# Mutations in a minibinder against a bacterial lipocalin family protein

The target is a lipocalin family protein from bacteria.

Target sequence: MFSKLTAGFLSFATVFVGANLVHGKNAVDELETVDSVDLDRYLGKWYEIARLNEAEQDNCTATTAEYSRNGDGSVKVLNSCRLFNPERGFLKTVTGKAVPADATNSKLLVEFRAGGPQGNYWIIELDADYQWAVVGEPSRSAFFVLSRSRTMDEALLGDILQRATSKHGYDLSNLIRTRHPAH

Starting binder sequence: DDDVEELLEEMMDILKSMKIPVPESILRQYIEEKKEEGLDDEEVKEDFKEFMQEYYDEVKEYYRNQ

The two are predicted to dock like this:
């Protein structure tokens, strides 16, 4: 399958990179990021609370991303999900590498194969205490709400999603709420 | 180890009878996870059968489109 790696072969991380290779032709306003990120505080485990689904993420539940430092100072990316069911599903993982695009750390470039295509990872909102984050990319085809916990207060999530549409220009009509294990 | 390989063969036979092309590496990971949870071989096999009974259509569609 040349033009489209199958959903299973294109991990949700690989699809994320693929989506970032397609720039929006008619983006009127550039997507804005936070002013700066303390990248060391951003490391660790994040639970996906909601997403815009790419075909390669079909059937992903219990989605997480873990960020840590490689020996060369770049960020190791470990993305995981459980297919079909958050407790019993088949584990799907992919590893990648991210580097800041500039000194603010608000935009990162992510690759999942050495020398492969790089995807844009733009931190567009970030909690003052680093307990939740909103991630996008310039074409607005990828979107994630991340939390340090498996759950998020519904009023907070509602406010986040409202800003994603009204301030950040996202179309969230196909947003998926990510299922996670109860425990 | 030999116990994992035997169980893996049995689970591959189940998938073959269902005509679902789940990769061997996925089954190996399933086995290892369930044994780490404390299940013995028969419990892993039964857990897998129950999972496949519940998610047959989803698993079949997912791996057919890989």
């Amino acid at each position: 399958m040349f033009s489209k790696l199958t959903a299973g072969f294109l991990s949700f991380a690989t699809v994320f990179v693929g989506a970032n290779l397609v720039h929006g032709k008619n983006a009127v306003d550039e997507l804005e990021t936070v002013d700066s990120v303390d990248l060391d505080r951003y490391l660790g485990k994040w639970y996906e609370i909601a997403r815009l689904n790419e075909a390669e993420q079909d059937n992903c539940t219990a989605t997480t991303a873990e960020y840590s430092r490689n020996g060369d100072g770049s960020v190791k990316v470990l993305n995981s999900c459980r297919l079909f069911n958050p407790e019993r599903g088949f584990l799907k993982t992919v590893t990648g590498k991210a580097v800041p695009a500039d000194a603010t750390n608000s935009k990162l470039l992510v690759e999942f194969r050495a020398g492969g295509p790089q995807g844009n990872y733009w931190i567009i909102e970030l909690d003052a205490d680093y307990q939740w984050a909103v991630v996008g990319e310039p074409s607005r085809s990828a979107f994630f709400v991340l939390s340090r916990s498996r759950t998020m207060d519904e009023a907070l999530l509602g406010d986040i999603l409202q800003r994603a549409t009204s301030k950040h220009g996202y179309d969230l009509s196909n947003l998926i709420r990510t299922r996670h294990p109860a425990h | 180890d030999d116990d994992v390989e035997e169980l893996l063969e049995e689970m591959m036979d189940i998938l073959k009878s269902m005509k679902i092309p789940v990769p061997e590496s996925i089954l190996r990971q399933y086995i290892e996870e369930k044994k780490e949870e404390g299940l013995d071989d028969e419990e892993v096999k039964e857990d897998f059968k129950e999972f496949m009974q519940e998610y047959y259509d989803e698993v079949k569609e997912y791996y057919r489109n890989q």

All structures and effects on binding described here come from computational prediction, and none has been measured.

## Variant 1: Glu33Lys

Glu33Lys, in the binder's second helix, has a large negative predicted effect relative to the starting design, which serves as the reference. Glu33 forms a salt bridge with Arg82, on a strand of the target. Lysine puts a positive charge opposite that arginine, plausibly turning attraction into repulsion. The variant has no reliably modelled binding position, so its contacts cannot be read.

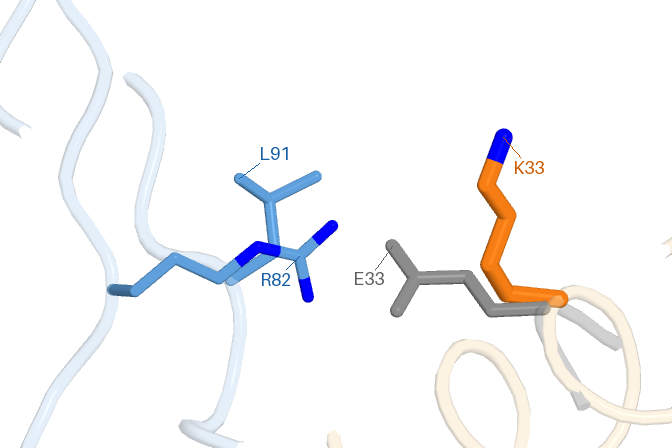
Glu33Lys near target Arg82 and Leu91, with the variant laid onto the reference pose, the old side chain in gray, the new one in orange and target residues in blue. These views use one predicted model apiece and draw its polar contacts as dashes; the text counts only contacts that most of the models share.

## Variant 2: Glu54Phe

The predicted effect of Glu54Phe, in the third helix, is negative. The binder's glutamate pairs with Arg88 in a target loop, whereas phenylalanine only grazes it. An aromatic ring can stack against an arginine, but here it appears to offer little in exchange for the salt bridge.

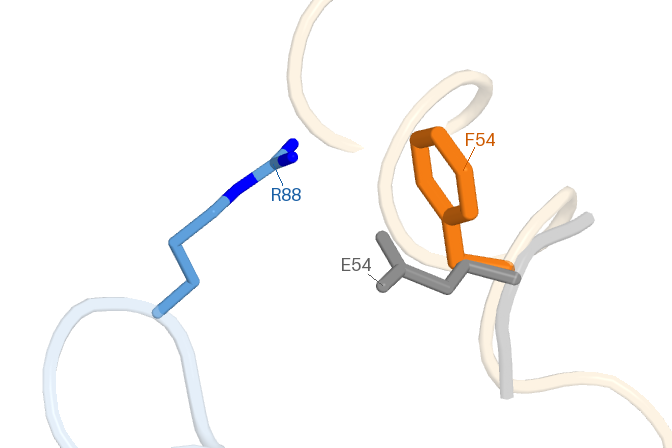
Glu54Phe beside target Arg88.

## Variant 3: Glu58Arg

One helical turn further along, Glu58Arg has a negative predicted effect. Glu58 rests against target Phe84, and arginine keeps this contact while adding a hydrogen bond to target Asn59. Elsewhere, the salt bridge to target Arg88 passes from binder Glu54 to Glu50. The new hydrogen bond may be worth less than the arrangement that is disturbed.

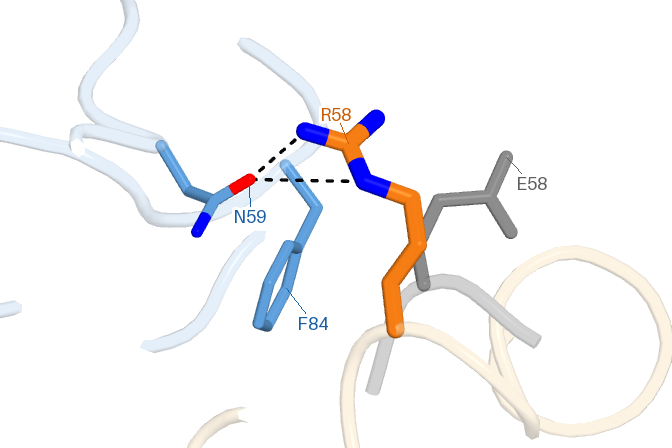
Glu58Arg with target Asn59 and Phe84.

## Variant 4: Phe51Thr

For Phe51Thr, the predicted effect is strongly negative. In the reference, this ring projects from the third helix and lies across target Arg88, Gly89 and Phe90. Glycine has no side chain, so a flat ring can approach the loop closely. Threonine is probably too small and polar to cover the same surface, and the prediction no longer settles on a convincing complex.

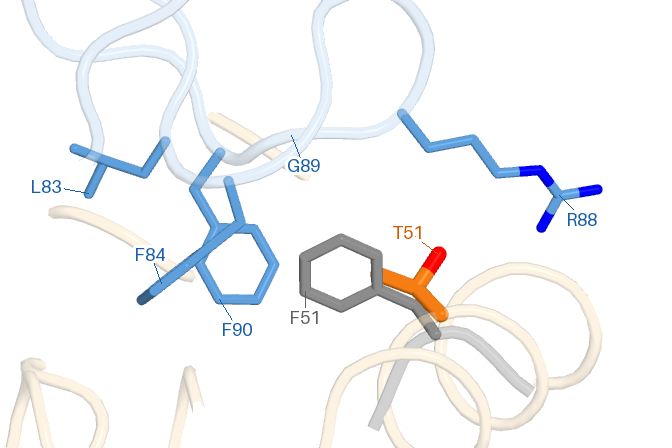
Phe51Thr among target Phe84, Arg88, Gly89 and Phe90.

## Variant 5: Ile26Phe

Ile26Phe, in the second helix, produces a large negative predicted effect. Isoleucine is one of the binder side chains gathered around target Phe90. Its replacement loses that contact and merely brushes target Leu91. Both residues are hydrophobic, so the likely problem is shape: a long, rigid ring may not fit where a compact, branched side chain does.

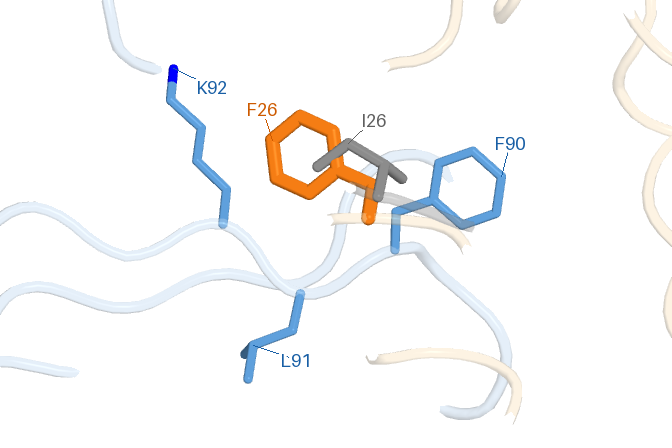
Ile26Phe near target Phe90, Leu91 and Lys92.

## Variant 6: Tyr62Trp

The predicted effect of Tyr62Trp is negative and large. From the third helix, Tyr62 leans against target Leu83 and Phe84 and hydrogen bonds to target Lys92. Tryptophan is bulkier and lacks the hydroxyl, and either difference could matter. With no dependable pose for the variant, the two cannot be separated.

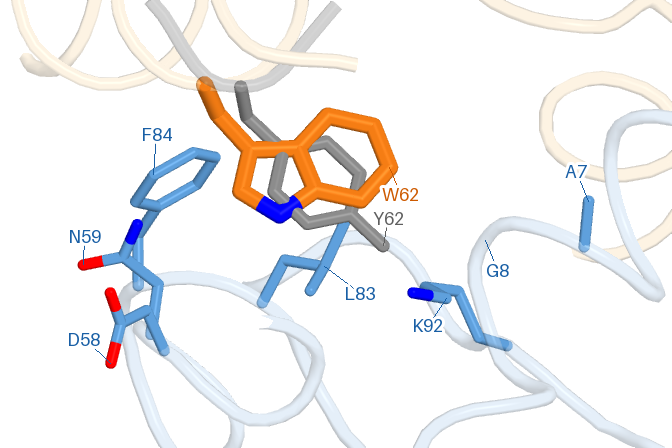
Tyr62Trp with target residues including Asn59, Leu83, Phe84 and Lys92.

## Variant 7: Tyr55Lys

Tyr55Lys, also in the third helix, gives a negative predicted effect. The tyrosine lies against target Phe84 and Asn85 and hydrogen bonds to the latter. Lysine retains only the Phe84 contact and brings its positive charge close to target Arg179.

The surrounding contacts also shift. Binder Asp47 loses its backbone hydrogen bond with target Arg88, while binder Glu50, Met52 and Tyr63 gain contacts with Arg88, Phe90 and Phe84, respectively. These gains apparently fail to offset the lost interactions and the probable repulsion.

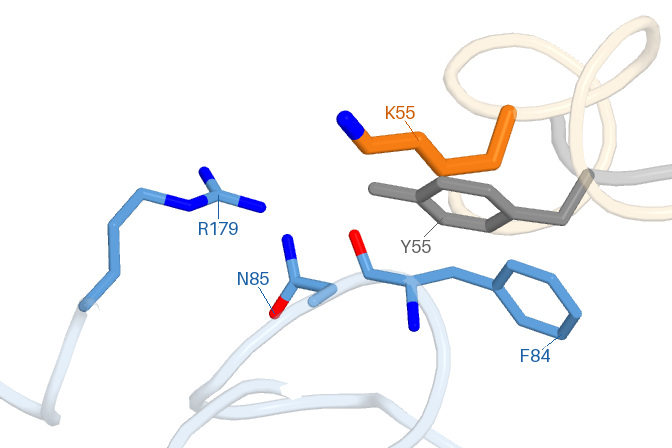
Tyr55Lys with target Phe84, Asn85 and Arg179.

## Variant 8: Glu33Trp

With Glu33Trp, the predicted effect is negative. The indole spreads over target Arg82, Glu87 and Arg88 but cannot form the salt bridge to Arg82. Binder Leu27 now reaches target Phe90, and binder Lys34 hydrogen bonds to the backbone of target Glu87. Meanwhile, binder Asp47 trades its backbone hydrogen bond with Arg88 for packing, and binder Tyr62 loses its bond to target Lys92. Together with Glu33Lys, this suggests that the negative charge at position 33 matters more than added contact surface.

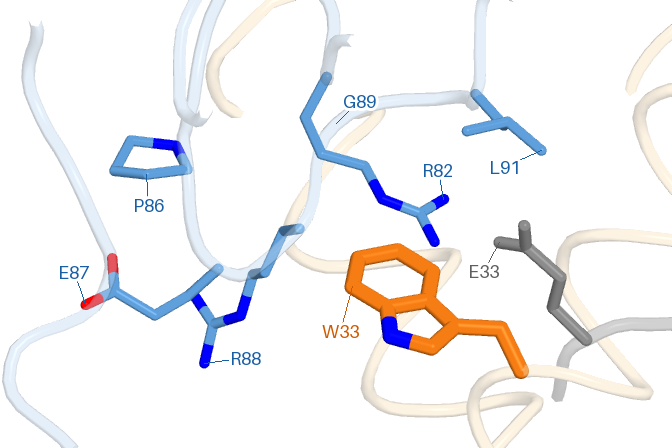
Glu33Trp with target residues including Arg82, Glu87 and Arg88.

## Variant 9: Glu58Thr

Glu58Thr has a negative effect on predicted binding. Threonine still touches target Phe84, but the salt bridge between binder Glu54 and target Arg88 disappears, as it does with Glu58Arg. Since two very different replacements share this loss, Glu58 may help indirectly, by sustaining the geometry or charge environment of the neighbouring pair.

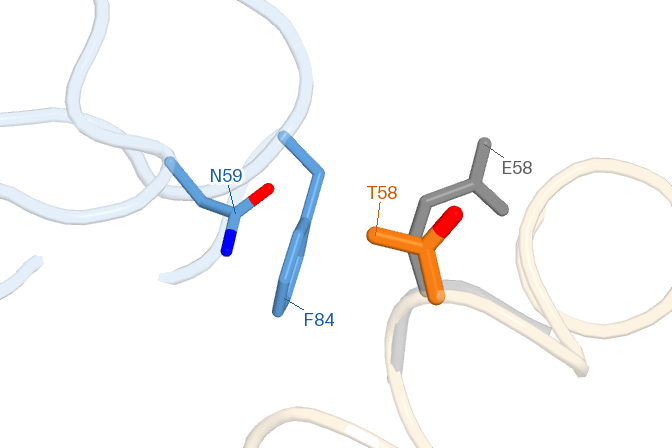
Glu58Thr near target Asn59 and Phe84.

## Variant 10: Asp47Val

The predicted effect of Asp47Val, in the third helix, is positive. Asp47 makes a salt bridge and a backbone hydrogen bond with target Arg88, whereas valine has no persistent contact with the target, so the contacts alone do not explain the gain. One possibility is that Arg88, which also pairs with binder Glu54, has little need of another acidic partner that must shed water to bind. The mutation is kept, and this variant becomes the reference.

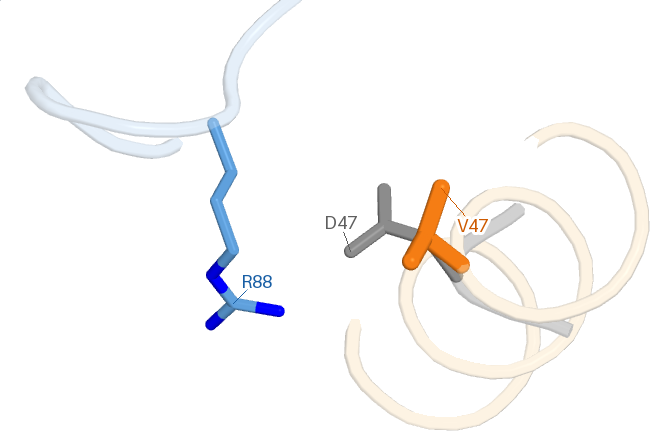
Asp47Val near target Arg88.

## Variant 11: Glu54Thr

Against the new reference, Glu54Thr has a strongly negative predicted effect. Short and uncharged, threonine hardly reaches target Arg88, and the salt bridge is lost. The hydrogen bond from binder Tyr62 to target Lys92 goes too, which suggests that the disturbance extends along the helix.

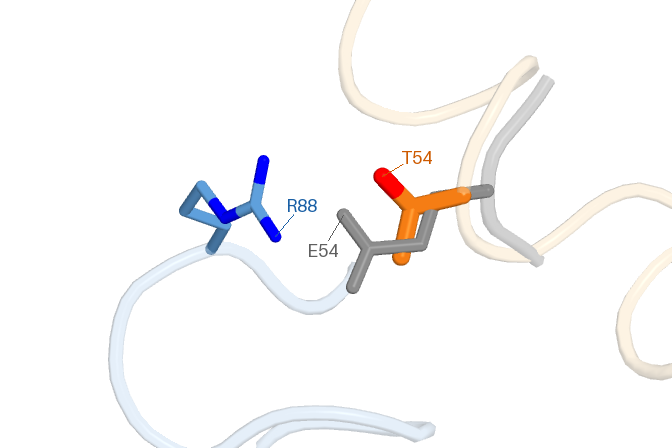
Glu54Thr beside target Arg88.

## Variant 12: Tyr62Phe

Tyr62Phe is negative in its predicted effect. In the current reference, the binder's ring contacts target Asn59, Leu83 and Phe84, and phenylalanine preserves all of this packing. Only the hydroxyl and its hydrogen bond to target Lys92 are removed. This close comparison points to a real contribution from that bond, which may also account for part of the loss with tryptophan.

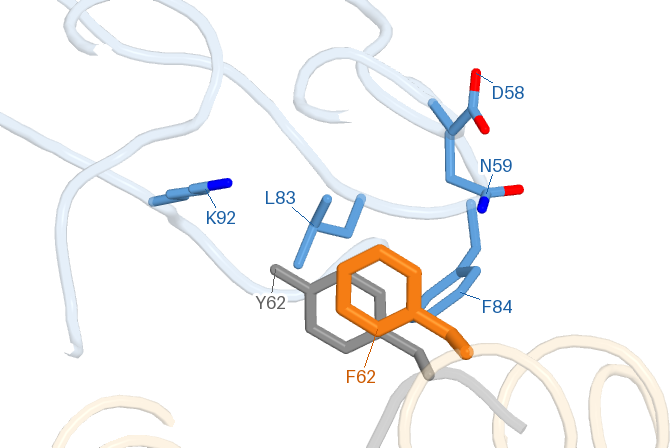
Tyr62Phe with target residues including Asn59, Leu83, Phe84 and Lys92.

## Variant 13: Glu54Gln

For Glu54Gln, the predicted effect is negative. Glutamine has nearly the shape of glutamate and still reaches target Arg88, but a neutral hydrogen bond replaces the salt bridge. The penalty is smaller than with threonine, suggesting that reach and polarity recover part of the interaction while charge supplies the rest.

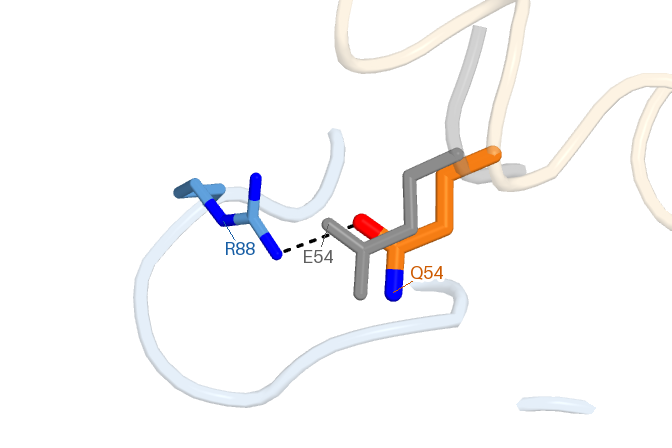
Glu54Gln beside target Arg88.

## Variant 14: Gln66Asn

The predicted effect of Gln66Asn is essentially neutral. The mutation shortens the binder's C-terminal side chain by one methylene group, and neither amide makes lasting contact with the target. Little change is consistent with so conservative a substitution outside the interface. The reference retains Gln66.

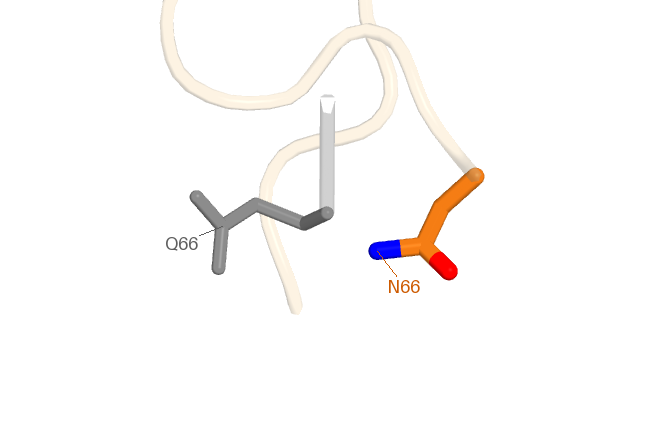
Gln66Asn, with the old binder laid onto the new pose and no target residue close enough to be drawn.

## Variant 15: Ile20Val

Ile20Val has a positive predicted effect. The position lies in the binder loop before the second helix, and neither side chain engages the target consistently, so direct contacts offer no explanation. The smaller residue might let the loop settle differently near binder Val22, which touches target Phe90, but this is conjecture. The variant, carrying both Ile20Val and Asp47Val, becomes the reference.

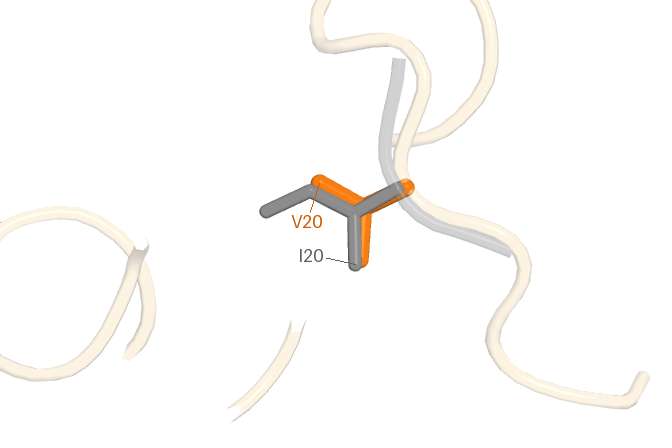
Ile20Val, with no target residue close enough to be drawn.

## Variant 16: Phe51Asn

Phe51Asn brings a large negative predicted effect. In this reference, Phe51 spans target Phe84, Arg88, Gly89 and Phe90, while asparagine touches only Arg88. Binder Leu27 and Met52 come into contact with Phe90, but binder Gln29 loses its hydrogen bond to the backbone of target Leu91. Binder Tyr55 also loses its bond to target Asn85, and Tyr62 slips away from Phe84. As with threonine, a small polar residue seems unable to replace a ring that supports the surrounding interface.

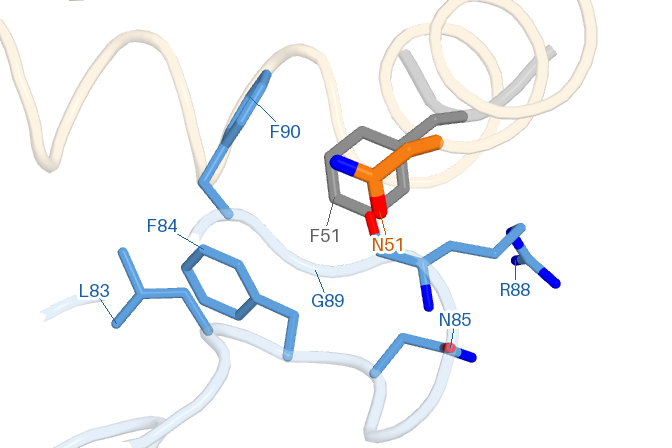
Phe51Asn among target residues including Phe84, Arg88, Gly89 and Phe90.

## Variant 17: Glu54Leu

With Glu54Leu, the predicted effect is strongly negative. Leucine makes only glancing contact with target Arg88. Although it suits a helix well, it offers the arginine neither a charge nor a side-chain hydrogen bond acceptor, which probably explains the loss.

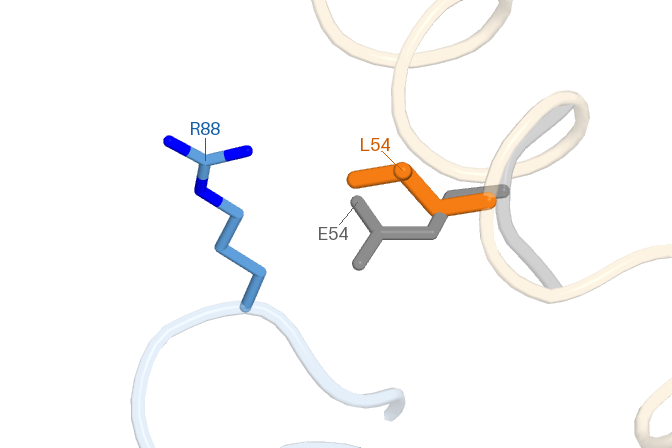
Glu54Leu beside target Arg88.

## Variant 18: Glu54Phe

On the current reference, the predicted effect of Glu54Phe is large and negative. The salt bridge to target Arg88 is lost, and the ring finds no stable contact with the target. The same mutation carries a smaller penalty in the starting design, where Asp47 is also available to pair with Arg88. With valine at position 47, the binder may depend more heavily on Glu54.

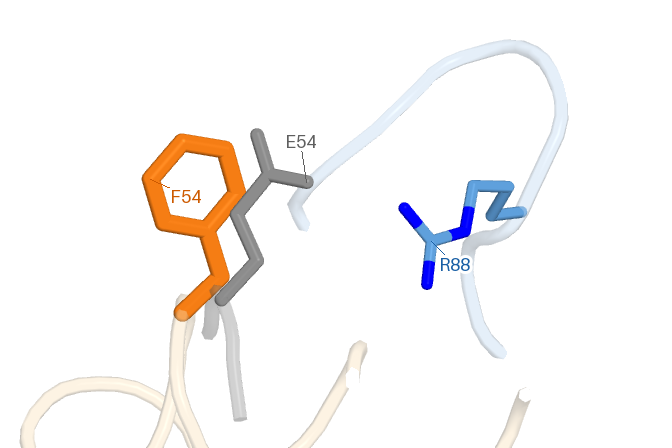
Glu54Phe near target Arg88.

## The final design

The best design overall is variant 15, which combines Asp47Val and Ile20Val. Its predicted binding is much better than that of the starting design, and its interface is modelled with confidence, although neither new valine makes steady contact with the target.

Final binder sequence: DDDVEELLEEMMDILKSMKVPVPESILRQYIEEKKEEGLDDEEVKEVFKEFMQEYYDEVKEYYRNQ

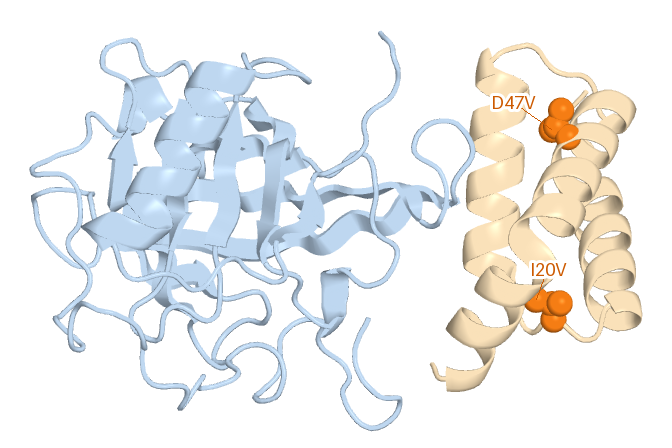
The whole final complex, with the target in pale blue, the binder in pale orange and the side chains changed by Ile20Val and Asp47Val as orange spheres.

## What the target asks of a binder

The predictions favor a hydrophobic, largely aromatic surface around target Phe84 and Phe90. Binder Val22, Ile26, Tyr30, Phe48, Phe51, Val59 and Tyr63 surround Phe90, while Phe51, Tyr55, Glu58, Val59 and Tyr62 meet Phe84. Position 51 appears to need a broad ring, and position 26 does better with a compact aliphatic side chain. Of these residues, Val22, Tyr30, Phe48, Val59 and Tyr63 are not mutated here, so their importance rests on modelled contacts alone.

Around this core, the predictions favor glutamate at binder positions 33 and 54, facing target Arg82 and Arg88, and glutamate at 58, perhaps in a supporting role. Tyrosines at 55 and 62 combine packing with hydrogen bonds to target Asn85 and Lys92, and binder Gln29 adds a bond to the backbone of target Leu91. Valine is preferred to the starting residue at positions 20 and 47, for reasons the contacts leave open.

The changes to avoid, according to the predictions, are positive charge at 33, 55 or 58, loss of the carboxylate at 33, 54 or 58, small polar residues at 51, extra bulk at 26 or 62, and removal of the Tyr62 hydroxyl.